Fitting a nanobody to a charged surface of a DUF1836 protein

A surface that mixes charged and oily side chains poses a double problem: a binder must cover the nonpolar groups while giving the polar ones partners to replace the water it displaces. The site considered here, a loop and neighboring helices on a DUF1836 domain-containing protein from Atopobiaceae, is such a surface. All structures and outcomes below are computed, with effects on binding inferred from models of the complex rather than measured.

The target sequence is: MRHDGGDDMGEKGQRDGGSRPLEAVSAELRARMASLHIMRIAEMPRIELYLDQVLSIVGDELSFMALPGEDLLTGSMVNNYVKQHLVPAPERRRYTRRHVATLIYVCAFKRVFSISEVKSLYDACVSRGVDVAGTYDELARVLERTVAGRFSGDGSLVRPMPLVSLLDASGAEVAPDLAELMSAGVEAVADKVFVEQTLALG

The starting nanobody is: EVQLVESGGGLVQPGGSLRLSCTASGMISDRPNMGWYRQAPGNQRELAATILSSGLPLYADSVKGRFTISRDKNTVYLQMNSLKPEDTAVYYCHLDLAITDTYEVEYWGQGTQVTVSS

Backbone model:
């Protein structure tokens, strides 16, 4: 039963925020995700960064997956990831583009996976000669497209899915089995974002 | 090809305000990082403020709370309030363009003098 009685416009004061009749995804949410962009390495600041700047950059880049009032990355989380050797230690409290890129990966995948799973996948890639910096740009591209795609259609069972390519230092593809895992991980993250954002902001 | 046109420097008393502007012409990317570096005599050039292509501003600690950076299309503005003698420097507009994933280029303005003197 739709509750349209008494409102004749209504759009702003209509229906208590949950009265969209045909789908859970609002036009506003769909438009926001369609324009999603995740910065590539070349777009990151060239300067060395302090921790608060890193938190601001990563938090801003991943705001599309954050719930209201949620911090996806805190200083204590960064310190923990350094202790666990998931993220390199900073030098003289300075962080680099590599730190930002790794933290974007960690925070995105931690949405679905445990820190030990995130670290196992990361370590497996490194042991196979994957270049983290070059592969990050591929991951960012695939993640942004997969999220945008998840919000754009009717959710049909079959759609073209971009795949992550894992690259070595020369830019050649390596480790296709891990690339498949990474791609599945990106899809899981995109699905989690879809459910959470649709329920929270829909 | 890309050119930066700066304006807004000058002489001001301590506690005063200035607003710098910088317009980039000939820009070939829609994802610029734009901002201001400053160099006092005898010092290295250092970041004052930059605004990322996402719109996120970053500030040097020495200017936080006093300077505000903003961008409107190809023009970046630096509102400098509560100016101190130690803010005296040449301020250089800086533009960093990511042309492709592997090709980036930076441009610098000619610099504008800001002098804070009682």
């Amino acid at each position: 039963m739709r509750h349209d009685g008494g409102d004749d416009m209504g759009e702003k004061g209509q229906r208590d925020g949950g009265s969209r009749p045909l789908e859970a995804v609002s036009a506003e949410l769909r438009a926001r995700m369609a324009s999603l962009h995740i910065m590539r390495i070349a777009e990151m600041p060239r300067i060395e960064l302090y921790l608060d700047q890193v938190l601001s950059i990563v938090g801003d880049e991943l705001s599309f997956m954050a719930l209201p009032g949620e911090d996806l990355l805190t200083g204590s989380m960064v310190n923990n990831y350094v202790k666990q050797h998931l993220v390199p230690a900073p030098e003289r409290r300075r962080y680099t583009r590599r730190h930002v890129a790794t933290l974007i990966y960690v925070c995105a995948f931690k949405r679905v996976f445990s820190i030990s799973e995130v670290k196992s996948l990361y370590d497996a890639c490194v042991s196979r000669g994957v270049d983290v910096a070059g592969t990050y740009d591929e991951l960012a591209r695939v993640l942004e497209r997969t999220v945008a795609g998840r919000f754009s259609g009717d959710g049909s069972l079959v759609r073209p899915m971009p795949l992550v390519s894992l690259l070595d230092a020369s830019g050649a593809e390596v480790a296709p089995d891990l690339a498949e895992l990474m791609s599945a991980g990106v899809e899981a993250v995109a699905d989690k974002v879809f459910v959470e954002q649709t329920l929270a902001l829909g | 090809e890309v050119q930066l046109v700066e304006s807004g420097g000058g002489l001001v008393q301590p506690g005063g305000s200035l607003r710098l502007s910088c317009t980039a012409s000939g820009m070939i990317s829609d994802r610029p990082n734009m901002g201001w570096y400053r160099q006092a005599p005898g010092n290295q050039r250092e970041l004052a403020a930059t605004i990322l292509s996402s719109g996120l501003p970053l500030y040097a600690d020495s200017v936080k709370g006093r300077f505000t950076i903003s961008r409107d299309k190809n023009t970046v503005y630096l509102q400098m309030n509560s100016l101190k003698p130690e803010d005296t420097a040449v301020y250089y507009c800086h533009l960093d363009l990511a042309i492709t994933d592997t090709y980036e280029v930076e441009y610098w303005g000619q610099g504008t003098q800001v002098t804070v003197s009682s």

Residues are numbered sequentially along each chain, not by an antibody scheme. At the start, the binder's CDR1 meets target H37 and E43, its CDR2 covers target P45 and I57, and acidic residues in its CDR3 face target R46.

Trial 1 combines L52->I + D96->S + D101->E + E106->R. Binder L52, in CDR2, rests on target P45 and I57. In CDR3, D96 and E106 form salt bridges with target R46, while D101 lies near the like-charged target D137. Predicted binding is reduced. I52 adds contact with target M39 and E101 remains near D137, but S96 has no steady partner and R106 puts a positive charge beside R46. Lost charge pairing probably contributes, though the mutations are not tested separately.

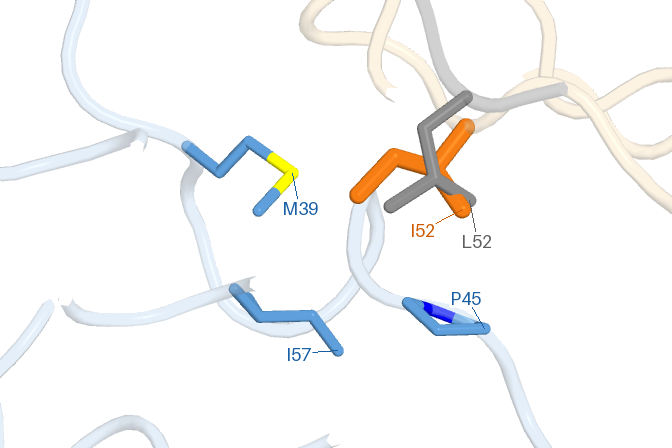
L52->I with target M39, P45 and I57; in all close-ups the old side chain is gray, the new one orange and the target blue. Here and below, any dashes link polar atoms that lie close in one sampled model; a bond that most other predictions lack is treated as absent in the text.

Trial 2 makes R31->N + D96->A + D101->L + V105->A. In CDR1, R31 lies against target H37 and E43 and hydrogen-bonds to the histidine. Binder D96 pairs with target R46, V105 grazes it, and D101 sits near target D137. The variant ranks far worse, and the model cannot place it reliably. Removing polar partners at both CDR1 and CDR3 may be responsible.

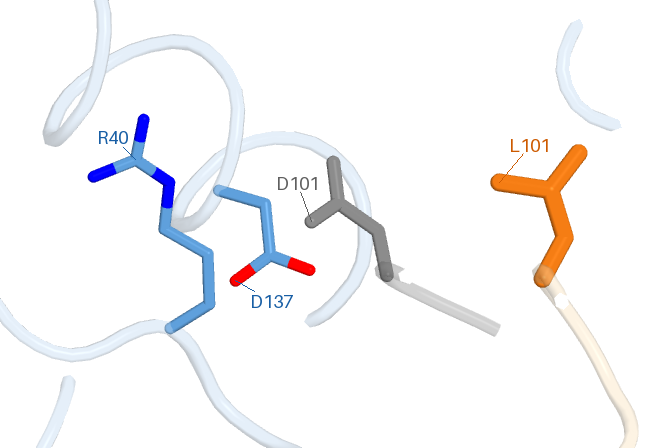
D101->L with target R40 and D137, the variant overlaid on the earlier design's pose.

Trial 3 tests D101->G alone, removing the carboxylate near target D137. The mutation is predicted to be harmful. G101 makes no lasting contact, and relief from charge repulsion brings no net gain. Glycine may leave CDR3 too flexible.

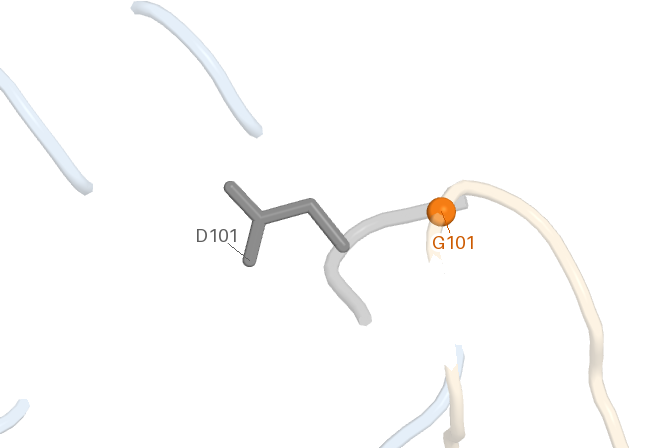
D101->G, with the old binder overlaid on the new pose and no target residue near enough to draw.

Trial 4 brings together L56->T + L58->N + D101->S + V105->F. The CDR2 leucines both cover target I57, and L56 also touches target S56 and D60. Binder D101 and V105 still border target D137 and R46, respectively. By the model, this variant is much less likely to bind, and no dependable pose emerges. Smaller, polar side chains would cover I57 poorly, but the CDR3 mutations may share the blame.

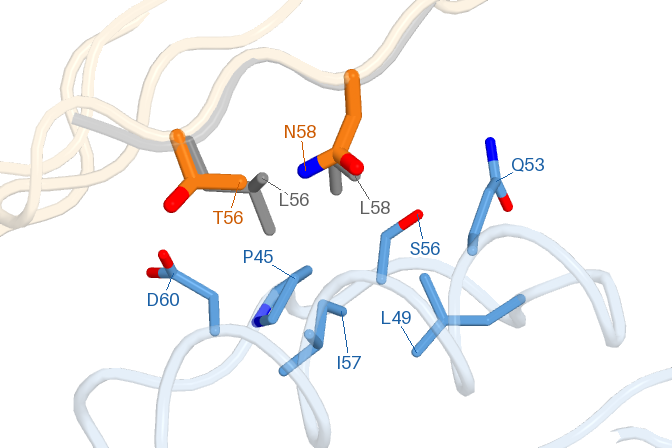
L56->T + L58->N, overlaid on the earlier pose, with target P45, L49, Q53, S56, I57 and D60.

Trial 5 shortens the binder leucine that touches target P45 and I57, with L52->V. Predicted affinity rises, and this becomes the best design so far. V52 keeps only the contact with P45, and binder A98 loses touch with target E43. However, binder S53 now rests against E43 and hydrogen-bonds to its backbone, suggesting that the smaller side chain lets CDR2 settle differently.

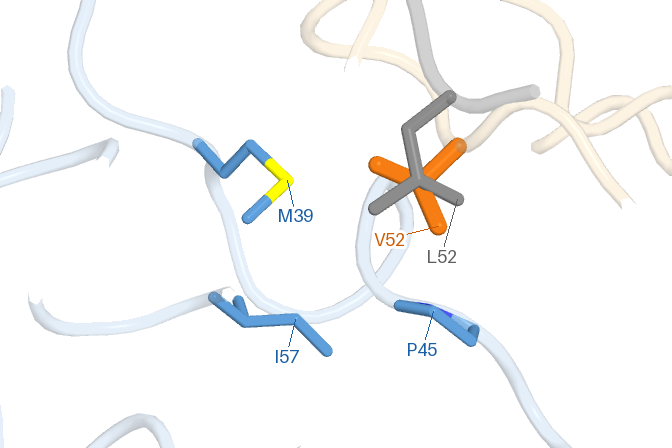
L52->V with target M39, P45 and I57.

Trial 6 adds E104->S, replacing a CDR3 glutamate that forms salt bridges with target R46 and R97. Predicted binding is improved, and the mutation is carried forward with V52. S104 hydrogen-bonds to both arginines, also binds R46 through its own backbone, and touches target A42. Binder D101 now contacts target R40 and D137 and makes a backbone-to-backbone hydrogen bond with A42. A short polar residue seems to seat the loop more closely, outweighing the lost charge.

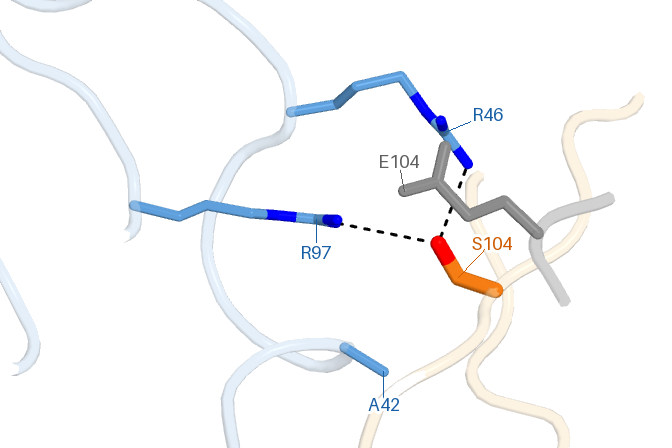
E104->S with target A42, R46 and R97.

Trial 7, E106->W, replaces a CDR3 glutamate that both lies against target R46 and pairs with its charge. The variant ranks worse. Tryptophan still touches R46 but cannot form the salt bridge, and binder D96 and S104 lose their links to target R97. Charge appears to matter more here than a broad aromatic face.

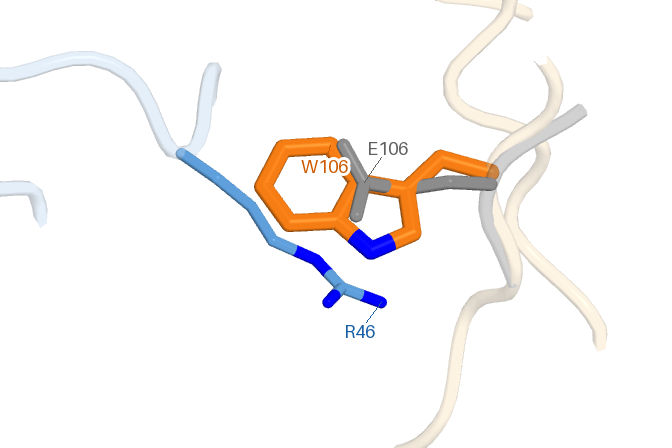
E106->W with target R46.

Trial 8 makes Y59->H at a CDR2 position that now only brushes target Q53. Predicted binding is essentially unchanged. Histidine is equally peripheral, which probably explains the tolerance, and Y59 is retained.

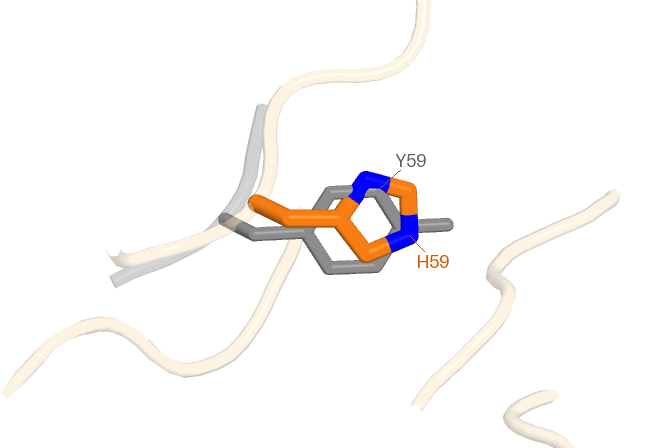
Y59->H, with no target residue near enough to draw.

Trial 9 is R31->M, at the CDR1 arginine that touches target E43 and hydrogen-bonds to target H37. Predicted affinity falls sharply. M31 finds no steady partner, binder S53 lets go of E43, and binder S104 loses its bond to target R97. Methionine is long but lacks arginine's charge and hydrogen-bond donors, which may help position the whole interface.

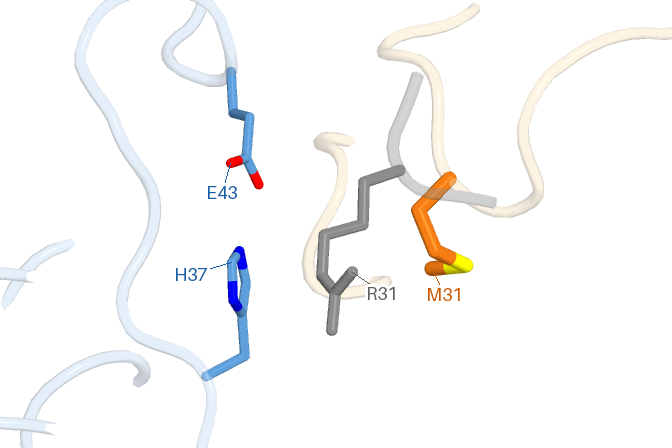
R31->M with target H37 and E43.

Trial 10 tests N33->S in CDR1, where the asparagine hydrogen-bonds to the backbone of target E43 and M44. The model finds the variant less likely to bind. S33 has no stable contact, binder S53 again leaves E43, and binder D101 ends up near that like-charged residue. Serine is probably too short to reach the target backbone.

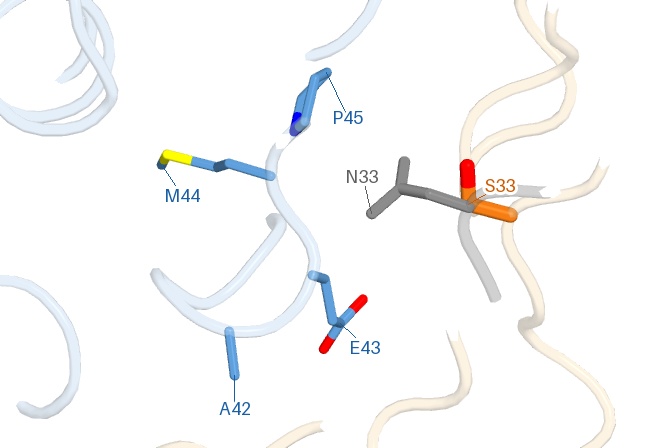
N33->S with target A42, E43, M44 and P45.

Trial 11 combines P32->T + V52->L + Y103->V + S104->D. Binder P32 has no regular contact, V52 rests on target P45, Y103 skims target A42, and S104 hydrogen-bonds to target R46 and R97. Predicted binding is greatly reduced. Yet D104 forms salt bridges with both arginines, L52 regains target I57, and binder R31 pairs with target E43. T32 and V103 remain marginal, while binder N33 and S53 lose bonds to the backbone of target M44 and E43. These mixed changes do not explain so large a drop.

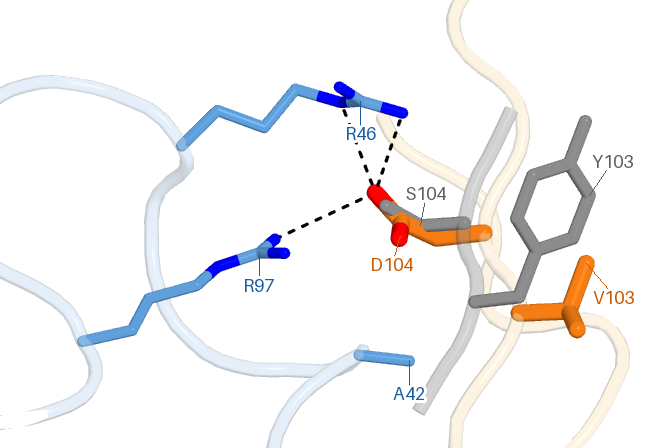
S104->D + Y103->V with target A42, R46 and R97.

Trial 12, S54->A, removes only the CDR2 hydroxyl that hydrogen-bonds to target D60. It is predicted to be very harmful, leaving no trustworthy pose. The hydroxyl likely anchors CDR2 by satisfying a carboxylate beside the nonpolar patch.

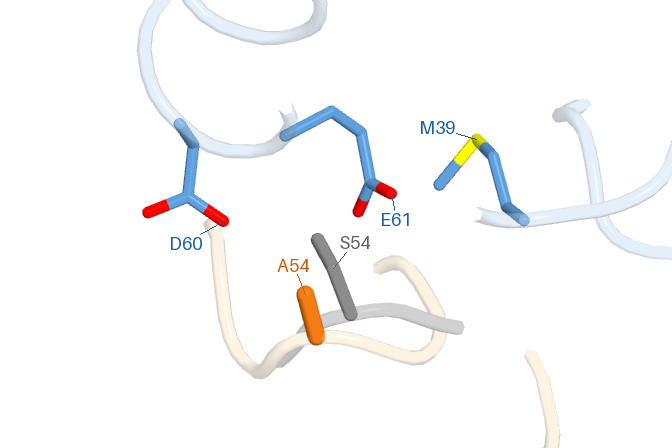
S54->A with target M39, D60 and E61.

Trial 13 revisits the binder arginine facing target H37 and E43, with R31->H. The design ranks worse. H31 touches both residues but lacks the hydrogen bond to H37. The loss is milder than with methionine, suggesting that a polar ring is a partial substitute for arginine.

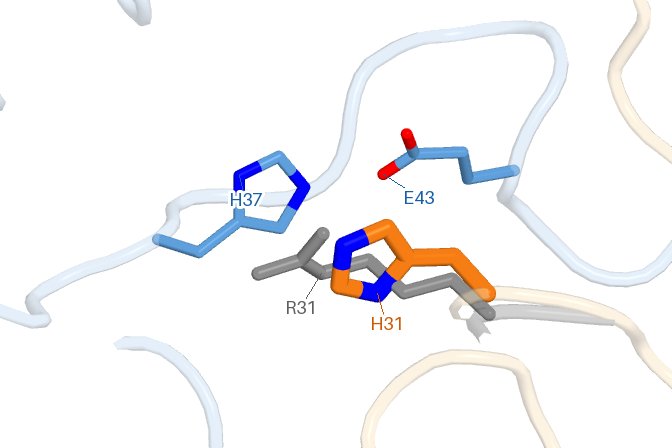
R31->H with target H37 and E43.

Trial 14 makes T102->N in CDR3, where threonine lightly touches target I41, A42 and D137. The mutation is predicted to be harmless but no help, and is not kept. N102 just grazes A42 and D137, so this position seems to contribute little.

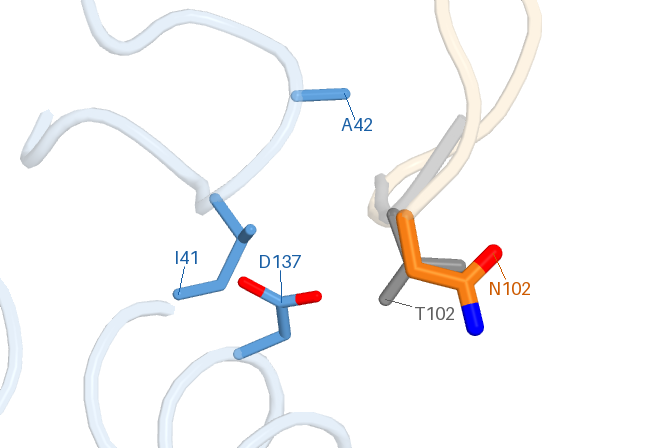
T102->N with target I41, A42 and D137.

Trial 15 introduces S29->T + P32->V + V52->L + L97->D. Binder V52 touches target P45, whereas S29 and P32 in CDR1 and L97 in CDR3 have no steady contacts. Predicted affinity rises, making this the best design so far. L52 rests on P45, and the other new residues stay off the target. Binder R31 trades packing against target H37 for a salt bridge with E43, and binder N33 and S53 lose bonds to the backbone of target M44 and E43. The same shifts occur in trial 11, so they cannot alone explain the gain. Altered loop shape is possible, but no single mutation can be credited.

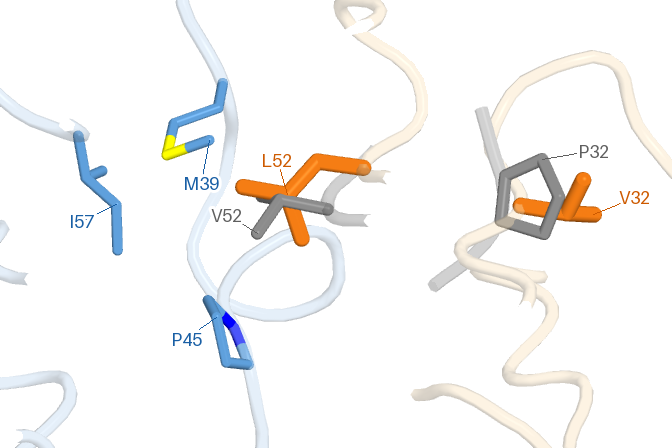
V52->L + P32->V with target M39, P45 and I57.

Trial 16 applies S104->R to this new design, in which the serine hydrogen-bonds to target R46 through side chain and backbone. The variant ranks far worse and cannot be positioned with confidence. A long cation would probably both crowd and repel target R46 and R97.

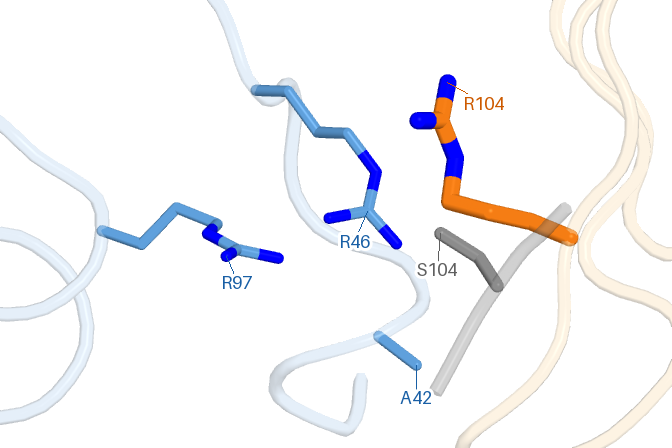
S104->R with target A42, R46 and R97.

Trial 17 tests D101->Y. The binder aspartate now forms a salt bridge with target R40, touches D137 and bonds backbone to backbone with target A42. Predicted binding is reduced. Y101 keeps the backbone bond and contacts target H37, R40 and E43, but the R40 salt bridge disappears, as does the one between binder R31 and E43. Extra packing apparently does not repay the lost charge pairs.

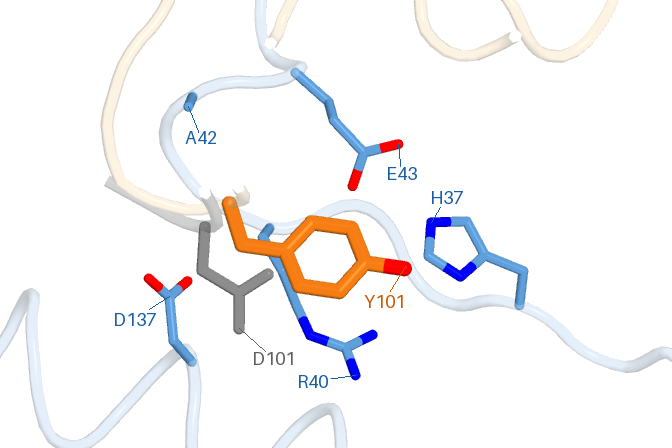
D101->Y with target H37, R40, A42, E43 and D137.

The best design overall comes from trial 15 and ranks far better than the start, with a confidently predicted interface. Position 52 has returned to leucine, leaving S29->T + P32->V + L97->D + E104->S as the net change.

Its sequence is: EVQLVESGGGLVQPGGSLRLSCTASGMITDRVNMGWYRQAPGNQRELAATILSSGLPLYADSVKGRFTISRDKNTVYLQMNSLKPEDTAVYYCHLDDAITDTYSVEYWGQGTQVTVSS

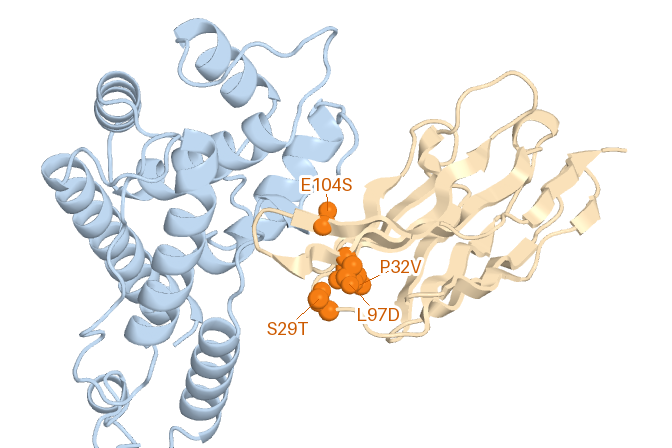
The final complex, with the target pale blue, the binder pale orange and side chains that differ from the start as orange spheres.

For this target, the predictions favor precise polar partners around a small nonpolar patch. In the binder, they favor arginine at 31 facing target E43, asparagine at 33 reaching the target backbone, and a hydroxyl at 54 for target D60. Valine or leucine at 52 covers target P45, depending on context, and leucines at 56 and 58 cover target I57, though these are never tested singly. CDR3 does best with acids at 96 and 106 for target R46, aspartate at 101 for target R40, and a small serine at 104, with the evidence for 96 coming only from combined mutations. Positions 59 and 102 tolerate the substitutions tried. The models argue against placing positive charge near target R46, trading salt bridges for aromatic bulk, and trimming the side chains that hydrogen-bond from CDR1 and CDR2.